The starting design was a 76-residue minibinder, modelled against a RES-family NAD+ phosphorylase from *Rhodococcus*. Its first strand lay along two strands of the target, its first helix and second strand covered a neighbouring face, and loops filled in the edges. Every structure here was computed, and every change in binding is a model's judgement of a predicted interface; nothing was measured.

Target sequence: MRDRFPSRRCPAGTEAFRCHGAEHGPWWFANAEYGRFDLADTHGTCYTAESEQITLLETWGGMRVIPGTELAARAVSRMPITTDRVLADLTSNTAAQFGVTAEIFTTGNYQLTQMWASALRAAGFDGIR

Starting design: MSLPLYFFWEDPDGDWDDDPDSPPSSVLRAVKEAAAADGPADVEIVITLDRERNTPRVIVRLPDGTAYPLPEAADD

In silico complex, binder last:
């Protein structure tokens, strides 16, 4: 599966961005099975974006007005990765040949999305794009 | 619309850089600094299209009408 599934290489030094609680470091790996691509084991998933602008959209895109107290509680970090990573590319049209459609990013069926996350990690990917 | 996101799985042997790049990116930091001048204030999010890149652009507007990010200076 790994050799045939579409992939995206993120070389060391690739910058990821995360909007997070200001009292914590930026690398938080969620593993409580609340997140779309959380894993069923003890390993966590860190949810990041390619740019600060996208982190703002992801964090507050559902709000027209952000309270000042919410602004004070958050920070955005620029987070270069330290090692090469190979991500499974779920945005590729080729992923549809494996039964992964664009709905993977919008569906409320997190059992399905987490099943895919676990399968792709078992296949040897370092994450998802 | 497919957003450019990365979902990284925890590497059991990984050495993650836990030093946040300081300062925080110019948009949120500038908004916090401007808002703190008169105490906490609600801000408005405006989403527009960057026509040259065909990508969304997020602008944060303060109550006085000032918008962030500020236009970047031209190289002149």
């Amino acid at each position: 599966m790994r050799d045939r599934f579409p992939s995206r290489r993120c070389p060391a030094g690739t910058e990821a961005f995360r909007c997070h609680g200001a009292e914590h470091g930026p690398w938080w790996f969620a593993n409580a099975e609340y997140g779309r691509f959380d894993l069923a084991d003890t390993h966590g998933t860190c949810y990041t974006a390619e740019s600060e602008q996208i982190t703002l959209l992801e964090t507050w895109g559902g709000m027209r007005v952000i309270p000042g107290t919410e602004l004070a509680a958050r920070a955005v970090s620029r987070m270069p990765i330290t090692t090469d990573r190979v991500l499974a590319d779920l945005t590729s049209n080729t992923a549809a040949q494996f039964g992964v459609t664009a709905e993977i990013f919008t569906t409320g069926n997190y059992q399905l999305t987490q099943m895919w996350a676990s399968a792709l990690r078992a296949a040897g990917f370092d994450g998802i794009r | 619309m497919s957003l450019p996101l990365y979902f990284f799985w925890e590497d059991p042997d990984g050495d993650w850089d836990d030093d946040p790049d300081s300062p925080p990116s110019s948009v949120l930091r500038a908004v916090k600094e401007a808002a703190a001048a008169d105490g906490p204030a609600d801000v408005e999010i405006v989403i527009t299209l960057d026509r040259e890149r065909n990508t969304p652009r997020v602008i944060v507007r303060l109550p006085d009408g000032t918008a962030y990010p500020l236009p970047e200076a031209a190289d002149d």

In the first strand of the binder, residues 5 to 9 alternated between two environments. L5 packed on the target's A49 and E58, F7 on F37, Y47, F105 and I128, and W9 reached a largely nonpolar pocket lined by L39, A117, L120 and F125. Y6 and F8 faced the other side, towards C10, W27, I81 and L87. In helix 1, L28 packed on W60, A75 and V76, while I45 in strand 2 packed on W60 and I66. Each variant below was compared with the parent, meaning the best design up to that point.

The first variant carried two substitutions in strand 1, L to Y at position 5 and W to F at position 9. L5 had packed on A49 and E58 of the target; W9 had filled its pocket and also hydrogen-bonded to T45. Bottom line on L5Y with W9F: improved binding, as predicted, and both were carried forward. Y5 kept the old packing, added I54, and hydrogen-bonded to E58. F9 lost the bond to T45 but kept all of W9's packing. The polar group gained beside E58 may have helped, though the two substitutions were not separated.

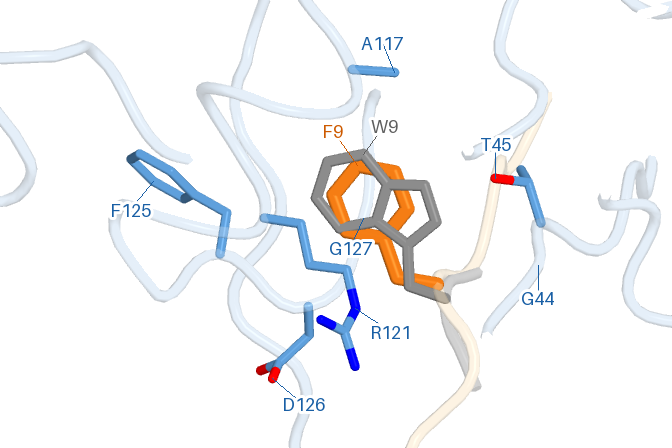
Close-up of W9F, with the old side chain in gray, the new one in orange and target residues including T45, A117, R121 and F125 in blue. Only one of the repeated predictions is pictured each time, with dashes for its possible hydrogen bonds; the text goes by what most predictions agree on, which may be fewer bonds.

The next variant changed F to N at position 9. F9 packed on L39, T45, A117, L120, R121 and F125 to I128 of the target, and its backbone paired with D126. F9N was predicted to be a large loss for binding, and the parent was kept. The model could not place N9 reliably, so no new contacts can be described. A small polar amide is probably a poor replacement for an aromatic ring in a mostly nonpolar pocket.

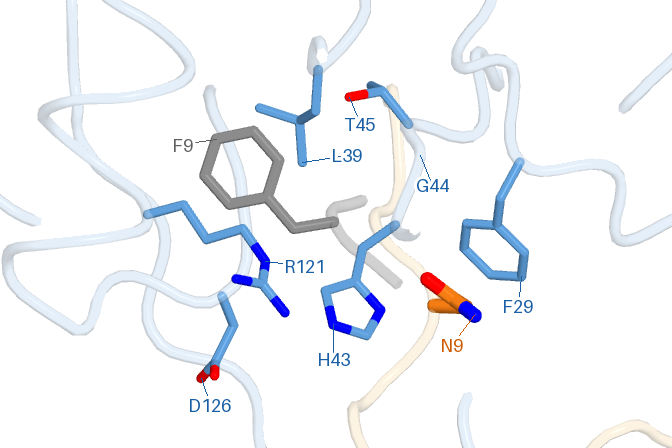
Close-up of F9N, laid onto the earlier design's pose, with target residues including L39, T45, R121 and D126.

At position 7, F was replaced by A. F7 packed on the target's F37, Y47 and I128, with a backbone pairing to I128. The F7A variant was scored, and the predicted verdict was detrimental; the parent stood. A7 kept the backbone pairing but packed only on Y47. The likely reason is lost nonpolar surface, since a methyl group covers far less than a phenyl ring.

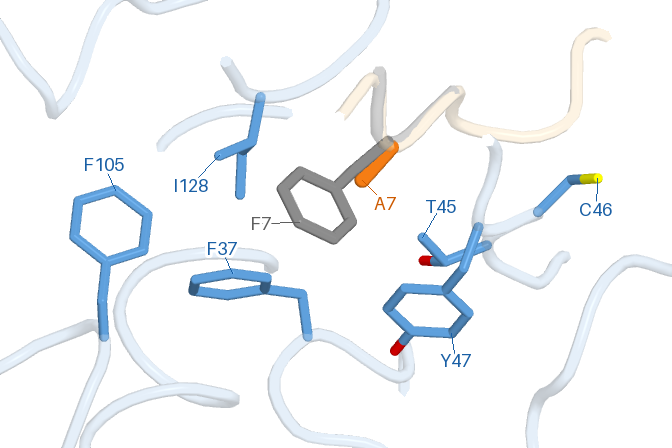
Close-up of F7A, with target residues including F37, Y47, F105 and I128.

Three substitutions were then combined: L to M at position 3, V to I at position 31 and A to F at position 41. L3, in the N-terminal loop, packed on T91 and F105 of the target; V31, in helix 1, packed on L71; A41, in a loop, only grazed G68 and L71. The combined variant was expected to lose affinity for the target, and none of the three was kept. M3 and I31 held the same contacts as before, and F41 gained a backbone pairing with G68. Contacts by E10, K32 and I45 thinned out elsewhere, but nothing in the model clearly explains the result.

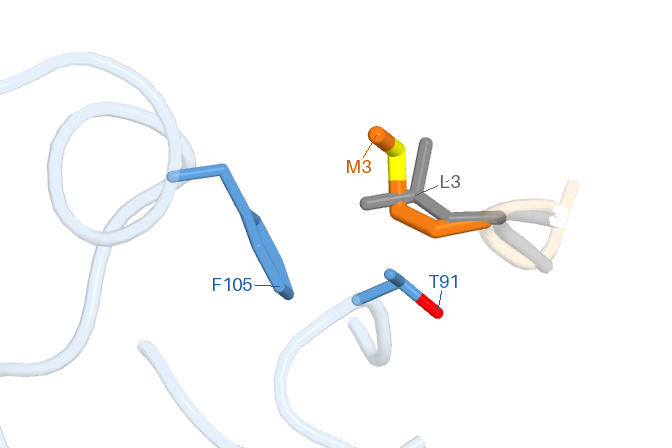
Close-up of L3M, with the target's T91 and F105.

The following variant joined F to I at position 7 with D to P at position 18. F7 made the contacts already described, and D18, in a loop, sat loosely near the target's G25, P26 and W27. Carrying F7I and D18P, the binder was predicted to bind worse than the parent, which was retained. I7 still reached F37, Y47 and I128, and P18 remained a marginal neighbour of G25 and P26. Isoleucine is nonpolar but lacks the aromatic face that F7 offered F37 and Y47, which may matter, although D18P could have contributed.

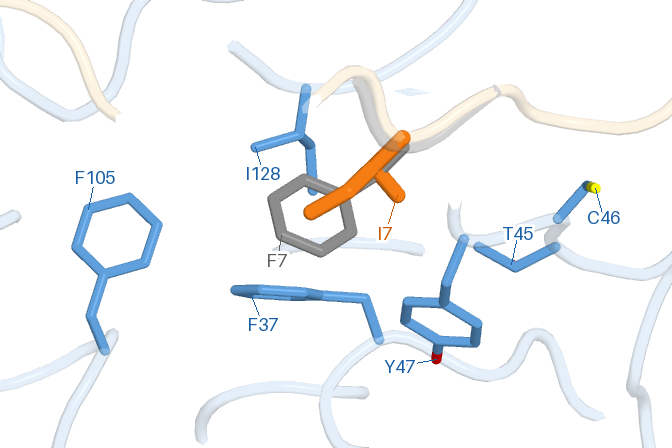
Close-up of F7I, with target residues including F37, Y47, F105 and I128.

Position 5 was changed from Y to L. Y5 packed on A49, I54 and E58 of the target and hydrogen-bonded to E58, while its backbone bonded to R129. With Y5L, the binder was predicted to be looser than the parent, so Y5 stayed. L5 packed on A49 alone, and both hydrogen bonds were gone. A new salt bridge between the binder's E44 and the target's R64 evidently did not compensate. Leucine's side chain cannot hydrogen-bond to E58, which probably accounts for part of the loss.

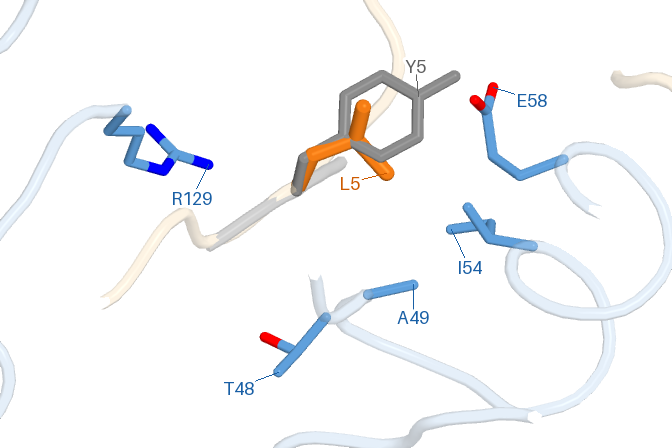
Close-up of Y5L, with target residues including A49, I54, E58 and R129.

Another triple variant carried D to K at position 18, P to A at position 24 and E to A at position 44. All three parent residues were peripheral: D18 near G25 to W27 of the target, P24 near R78, and E44 near R64 and V65. Bottom line on D18K, P24A and E44A together: poorer binding, by prediction, and all were dropped. K18 found no lasting contact, A24 lay near V76, and A44 stayed close to R64. Removing E44's negative charge beside R64 may have hurt, but the three effects cannot be told apart.

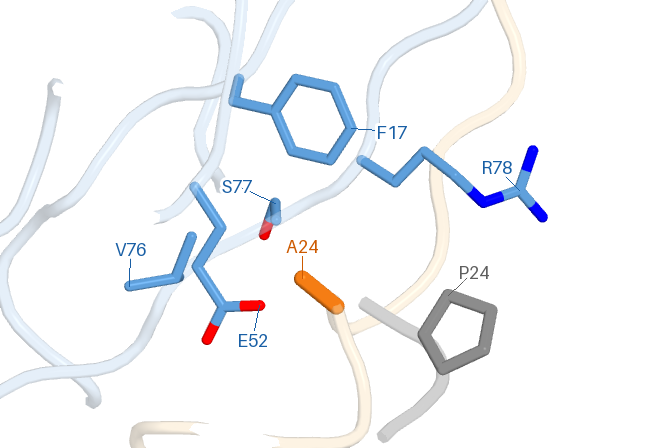
Close-up of P24A, with the old binder laid onto the new pose and target residues including E52, V76, S77 and R78.

Position 9 was revisited with F to L. In the parent, F9 still filled the pocket between L39, A117, L120 and F125 of the target. F9L was predicted to be a loss for binding, and F9 was retained. L9 kept much of the packing and the backbone pairing with D126, but no longer touched A117 or F125. Being nonpolar was apparently not sufficient here; the smaller, non-aromatic side chain probably filled the pocket less well.

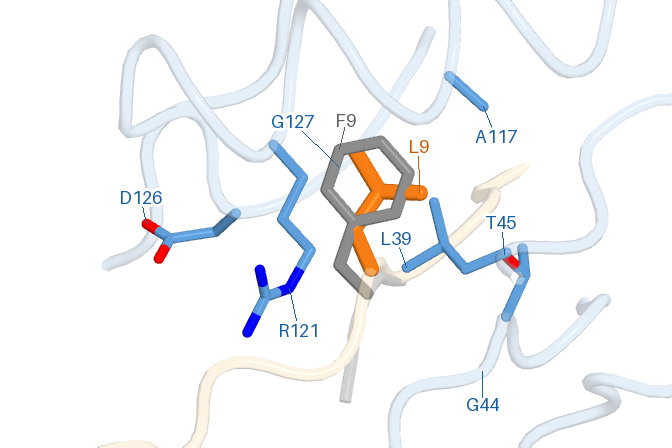
Close-up of F9L, with target residues including L39, T45, A117 and R121.

In helix 1, V was changed to N at position 27. The contact V27 made was a hydrogen bond from its backbone to the target's E52. The V27N variant was scored, and the predicted verdict was again detrimental, leaving the parent in place. N27 had no steady contact with the target, and S26 and L28 also lost their hydrogen bonds to E52, while S25 gained one. The weakened hold on E52 is a plausible cause.

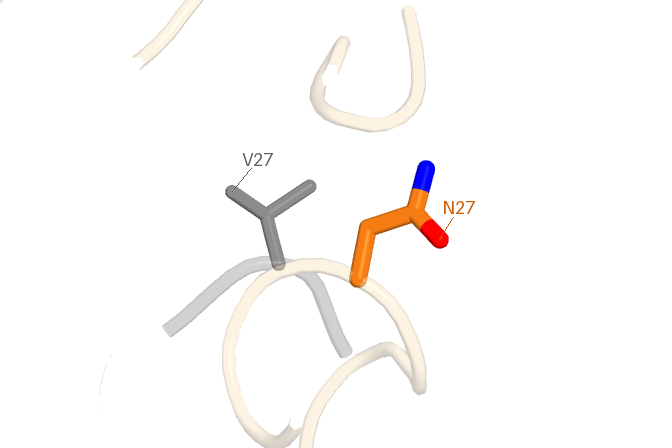
Close-up of V27N, with the old binder laid onto the new pose and no target residue close enough to be drawn.

The next variant combined Y to F at position 5, G to Y at position 14 and V to L at position 43. Y5 packed on A49, I54 and E58 of the target and hydrogen-bonded to E58; G14 merely approached R85; V43 packed on I66 and L71 and paired with I66 through its backbone. This variant was expected to lose affinity for the target, and the parent was unchanged. F5 kept the packing but not the side-chain bond to E58. Y14 had no steady contact, and L43 gave up its packing on I66. The salt bridge from D11 to the target's R85 also vanished. Loss of the hydroxyl at position 5 may have contributed, but was not isolated.

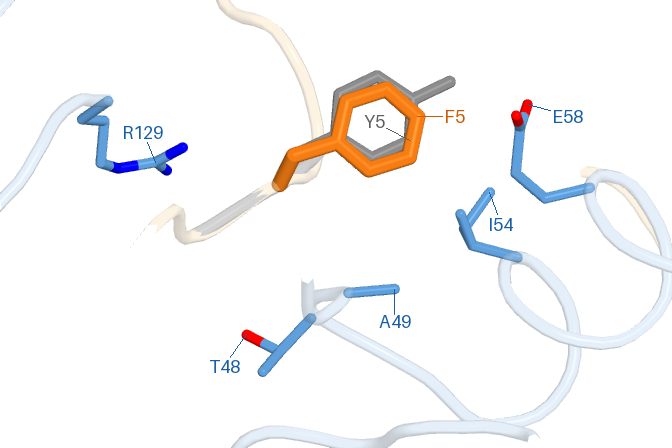
Close-up of Y5F, with target residues including A49, I54, E58 and R129.

Y was replaced by H at position 6. Y6 packed on C10, T14, A16, E50 and R129 of the target, and its backbone paired with T48. Carrying Y6H, the binder was predicted to bind worse than the parent, and Y6 was kept. H6 preserved the backbone pairing and hydrogen-bonded to E50, but packed only on E50 and L87. Histidine's smaller, more polar ring probably covered this patch less well.

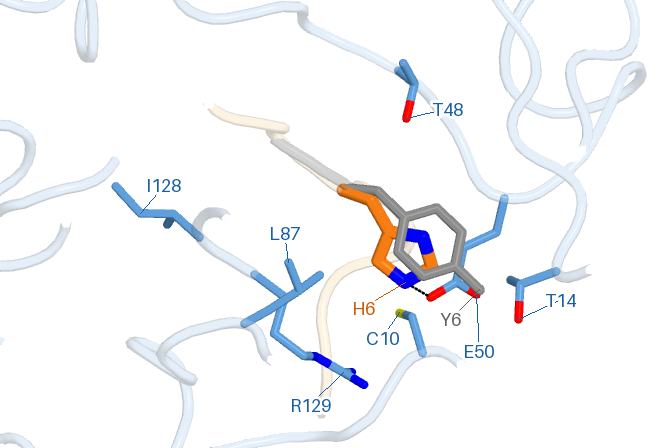
Close-up of Y6H, with target residues including C10, T14, E50 and L87.

Two distant positions were then changed together, P to Q at 12 and I to Y at 45. P12, in a loop, packed on the target's H43; I45, in strand 2, packed on W60, R64 and I66 and paired with R64 through its backbone. With P12Q and I45Y, the binder was predicted to be much looser than the parent, and neither was adopted. Neither new residue could be placed with any certainty. Tyrosine is bulkier and more polar than isoleucine, which may have disturbed the packing around W60 and I66, but P12Q cannot be excluded.

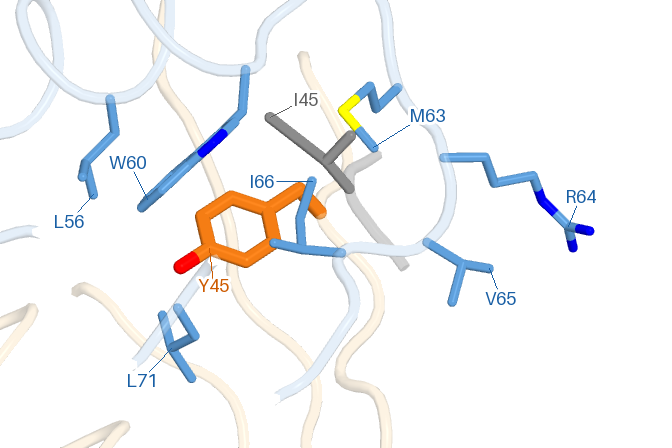
Close-up of I45Y, with target residues including W60, R64, I66 and L71.

The following variant paired S to D at position 2 with Y to P at position 6. S2 lay loosely near R8, E50, T91 and R129 of the target, and Y6 held the contacts listed above. Bottom line on S2D with Y6P: poorer binding, again as predicted, and the parent remained. D2 made no steady contact. P6 kept one backbone hydrogen bond to T48 but lost the mutual backbone pairing, and packed only on A49 and E50. Proline has no backbone N–H to offer a neighbouring strand, a likely handicap here.

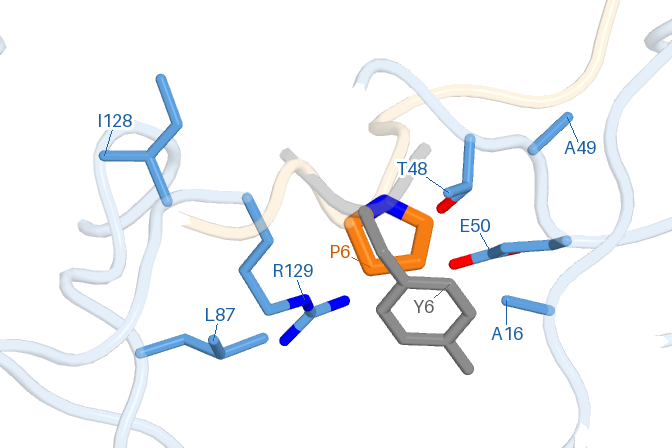
Close-up of Y6P, with target residues including A16, T48, E50 and R129.

At position 25, just before helix 1, S was changed to G. S25 had only brushed the target's E52. S25G was predicted to be a gain for binding and became part of the parent. The new glycine had no steady contact of its own. Elsewhere, the binder's D18 packed on the target's G25 and hydrogen-bonded to the backbone of W27, and I45 reached M63. These changes were remote from the substitution, and the contacts do not explain how it caused them.

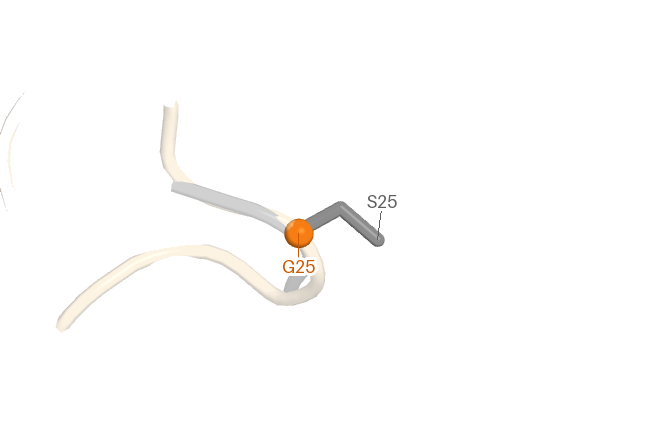
Close-up of S25G, with no target residue close enough to be drawn.

The next variant carried P to R at position 4 and P to F at position 71. P4, in the N-terminal loop, packed on E50 and I54 of the target and paired with E50 through its backbone; P71 had no steady contact. The P4R and P71F variant was scored, with a detrimental verdict predicted, and both were set aside. R4 kept E50 but lost I54 and came close to R129, while F71 packed on L57. Like charges at R4 and R129 may have been unfavourable, though P71F was changed at the same time.

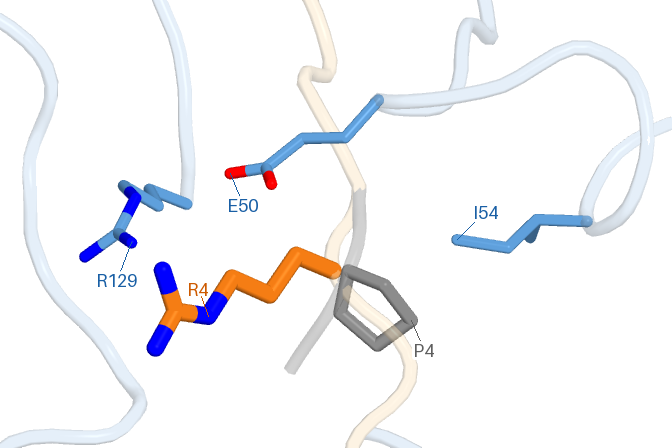
Close-up of P4R, with the target's E50, I54 and R129.

P to R at position 4 was then combined with Y to R at position 5 and W to Y at position 16. P4 touched E50 and I54 of the target; Y5 packed on I54 and E58 and hydrogen-bonded to E58; W16, in a loop, packed on W27, F29 and R85. The triple variant was expected to gain affinity for the target, and all three substitutions were carried forward. R4 again lay near both E50 and R129. R5 packed on A49 and E58 and formed a salt bridge with E58, while Y16 kept W27 and F29 but not R85. The opposite charges of R5 and E58 offer a plausible reason, but the shares of the three were not resolved.

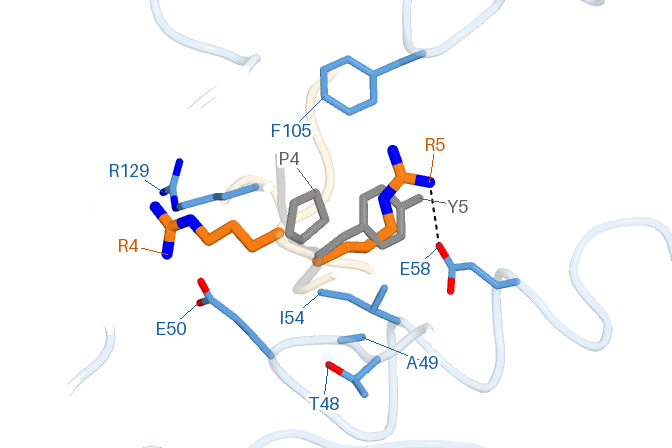
Close-up of Y5R and P4R, with target residues including E50, I54, E58 and R129.

The last variant changed F to E at position 9. F9 still packed throughout the pocket from L39 to F125 of the target. Carrying F9E, the binder was predicted to bind far worse than the parent, and F9 was kept. The whole pose shifted: E9 left the pocket for F29, H43 and G44, and R4 turned from E50 to a salt bridge with E58. A negatively charged side chain is probably ill suited to so nonpolar a site.

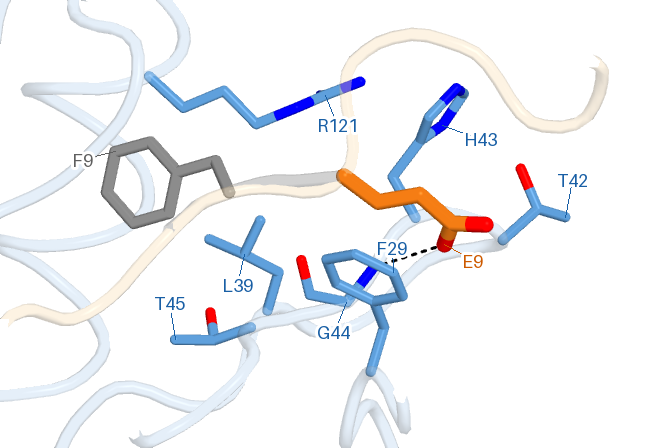
Close-up of F9E, with target residues including F29, L39, H43 and G44.

The best design overall was therefore the parent of that last variant, which carried P4R, L5R, W9F, W16Y and S25G relative to the start. Its binding was predicted to be far better than that of the starting design.

Final design: MSLRRYFFFEDPDGDYDDDPDSPPGSVLRAVKEAAAADGPADVEIVITLDRERNTPRVIVRLPDGTAYPLPEAADD

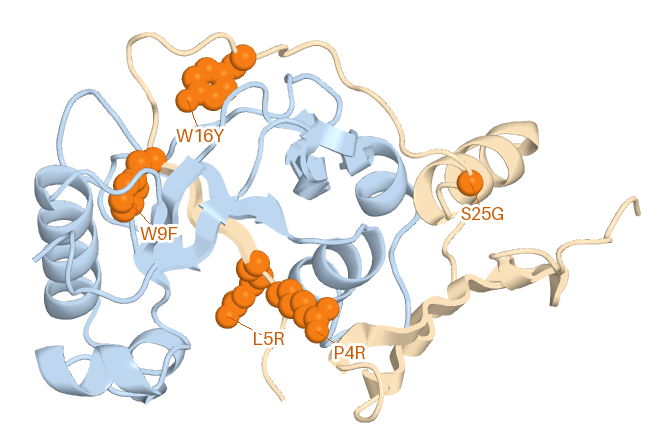
The whole final complex, with the target in pale blue, the binder in pale orange and the side chains that differ from the start as orange spheres.

Taken together, the predictions favor a binder whose first strand carries the interface. Position 9 wants a large aromatic side chain for the pocket around L39, A117, L120 and F125: leucine was predicted to be worse than phenylalanine, and asparagine and glutamate far worse. Whether phenylalanine surpasses tryptophan is less certain, because that exchange came with L5Y. Position 7 favors phenylalanine against F37, Y47 and I128; alanine alone was unfavorable, and isoleucine was tested only alongside D18P. Position 6 favors tyrosine, with its broad packing and backbone pairing to T48, over histidine and, less certainly, proline.

Position 5 seems to want a side chain that can engage the target's E58, by hydrogen bond or, perhaps better, by positive charge. Leucine failed there alone in the predictions, while the evidence on phenylalanine and arginine comes from combinations. Arginine at position 4 appeared in one predicted loss and one predicted gain, so its own value is open, as is that of tyrosine at position 16.

Further along, glycine was favored at position 25 for reasons the contacts do not show, and valine over asparagine at position 27, near E52. Isoleucine at position 45 is worth keeping beside W60 and I66, although its replacement was tested only together with P12Q. What the predictions advise against most clearly is placing polar or charged groups in the position 9 pocket, or trimming the aromatic side chains of the first strand.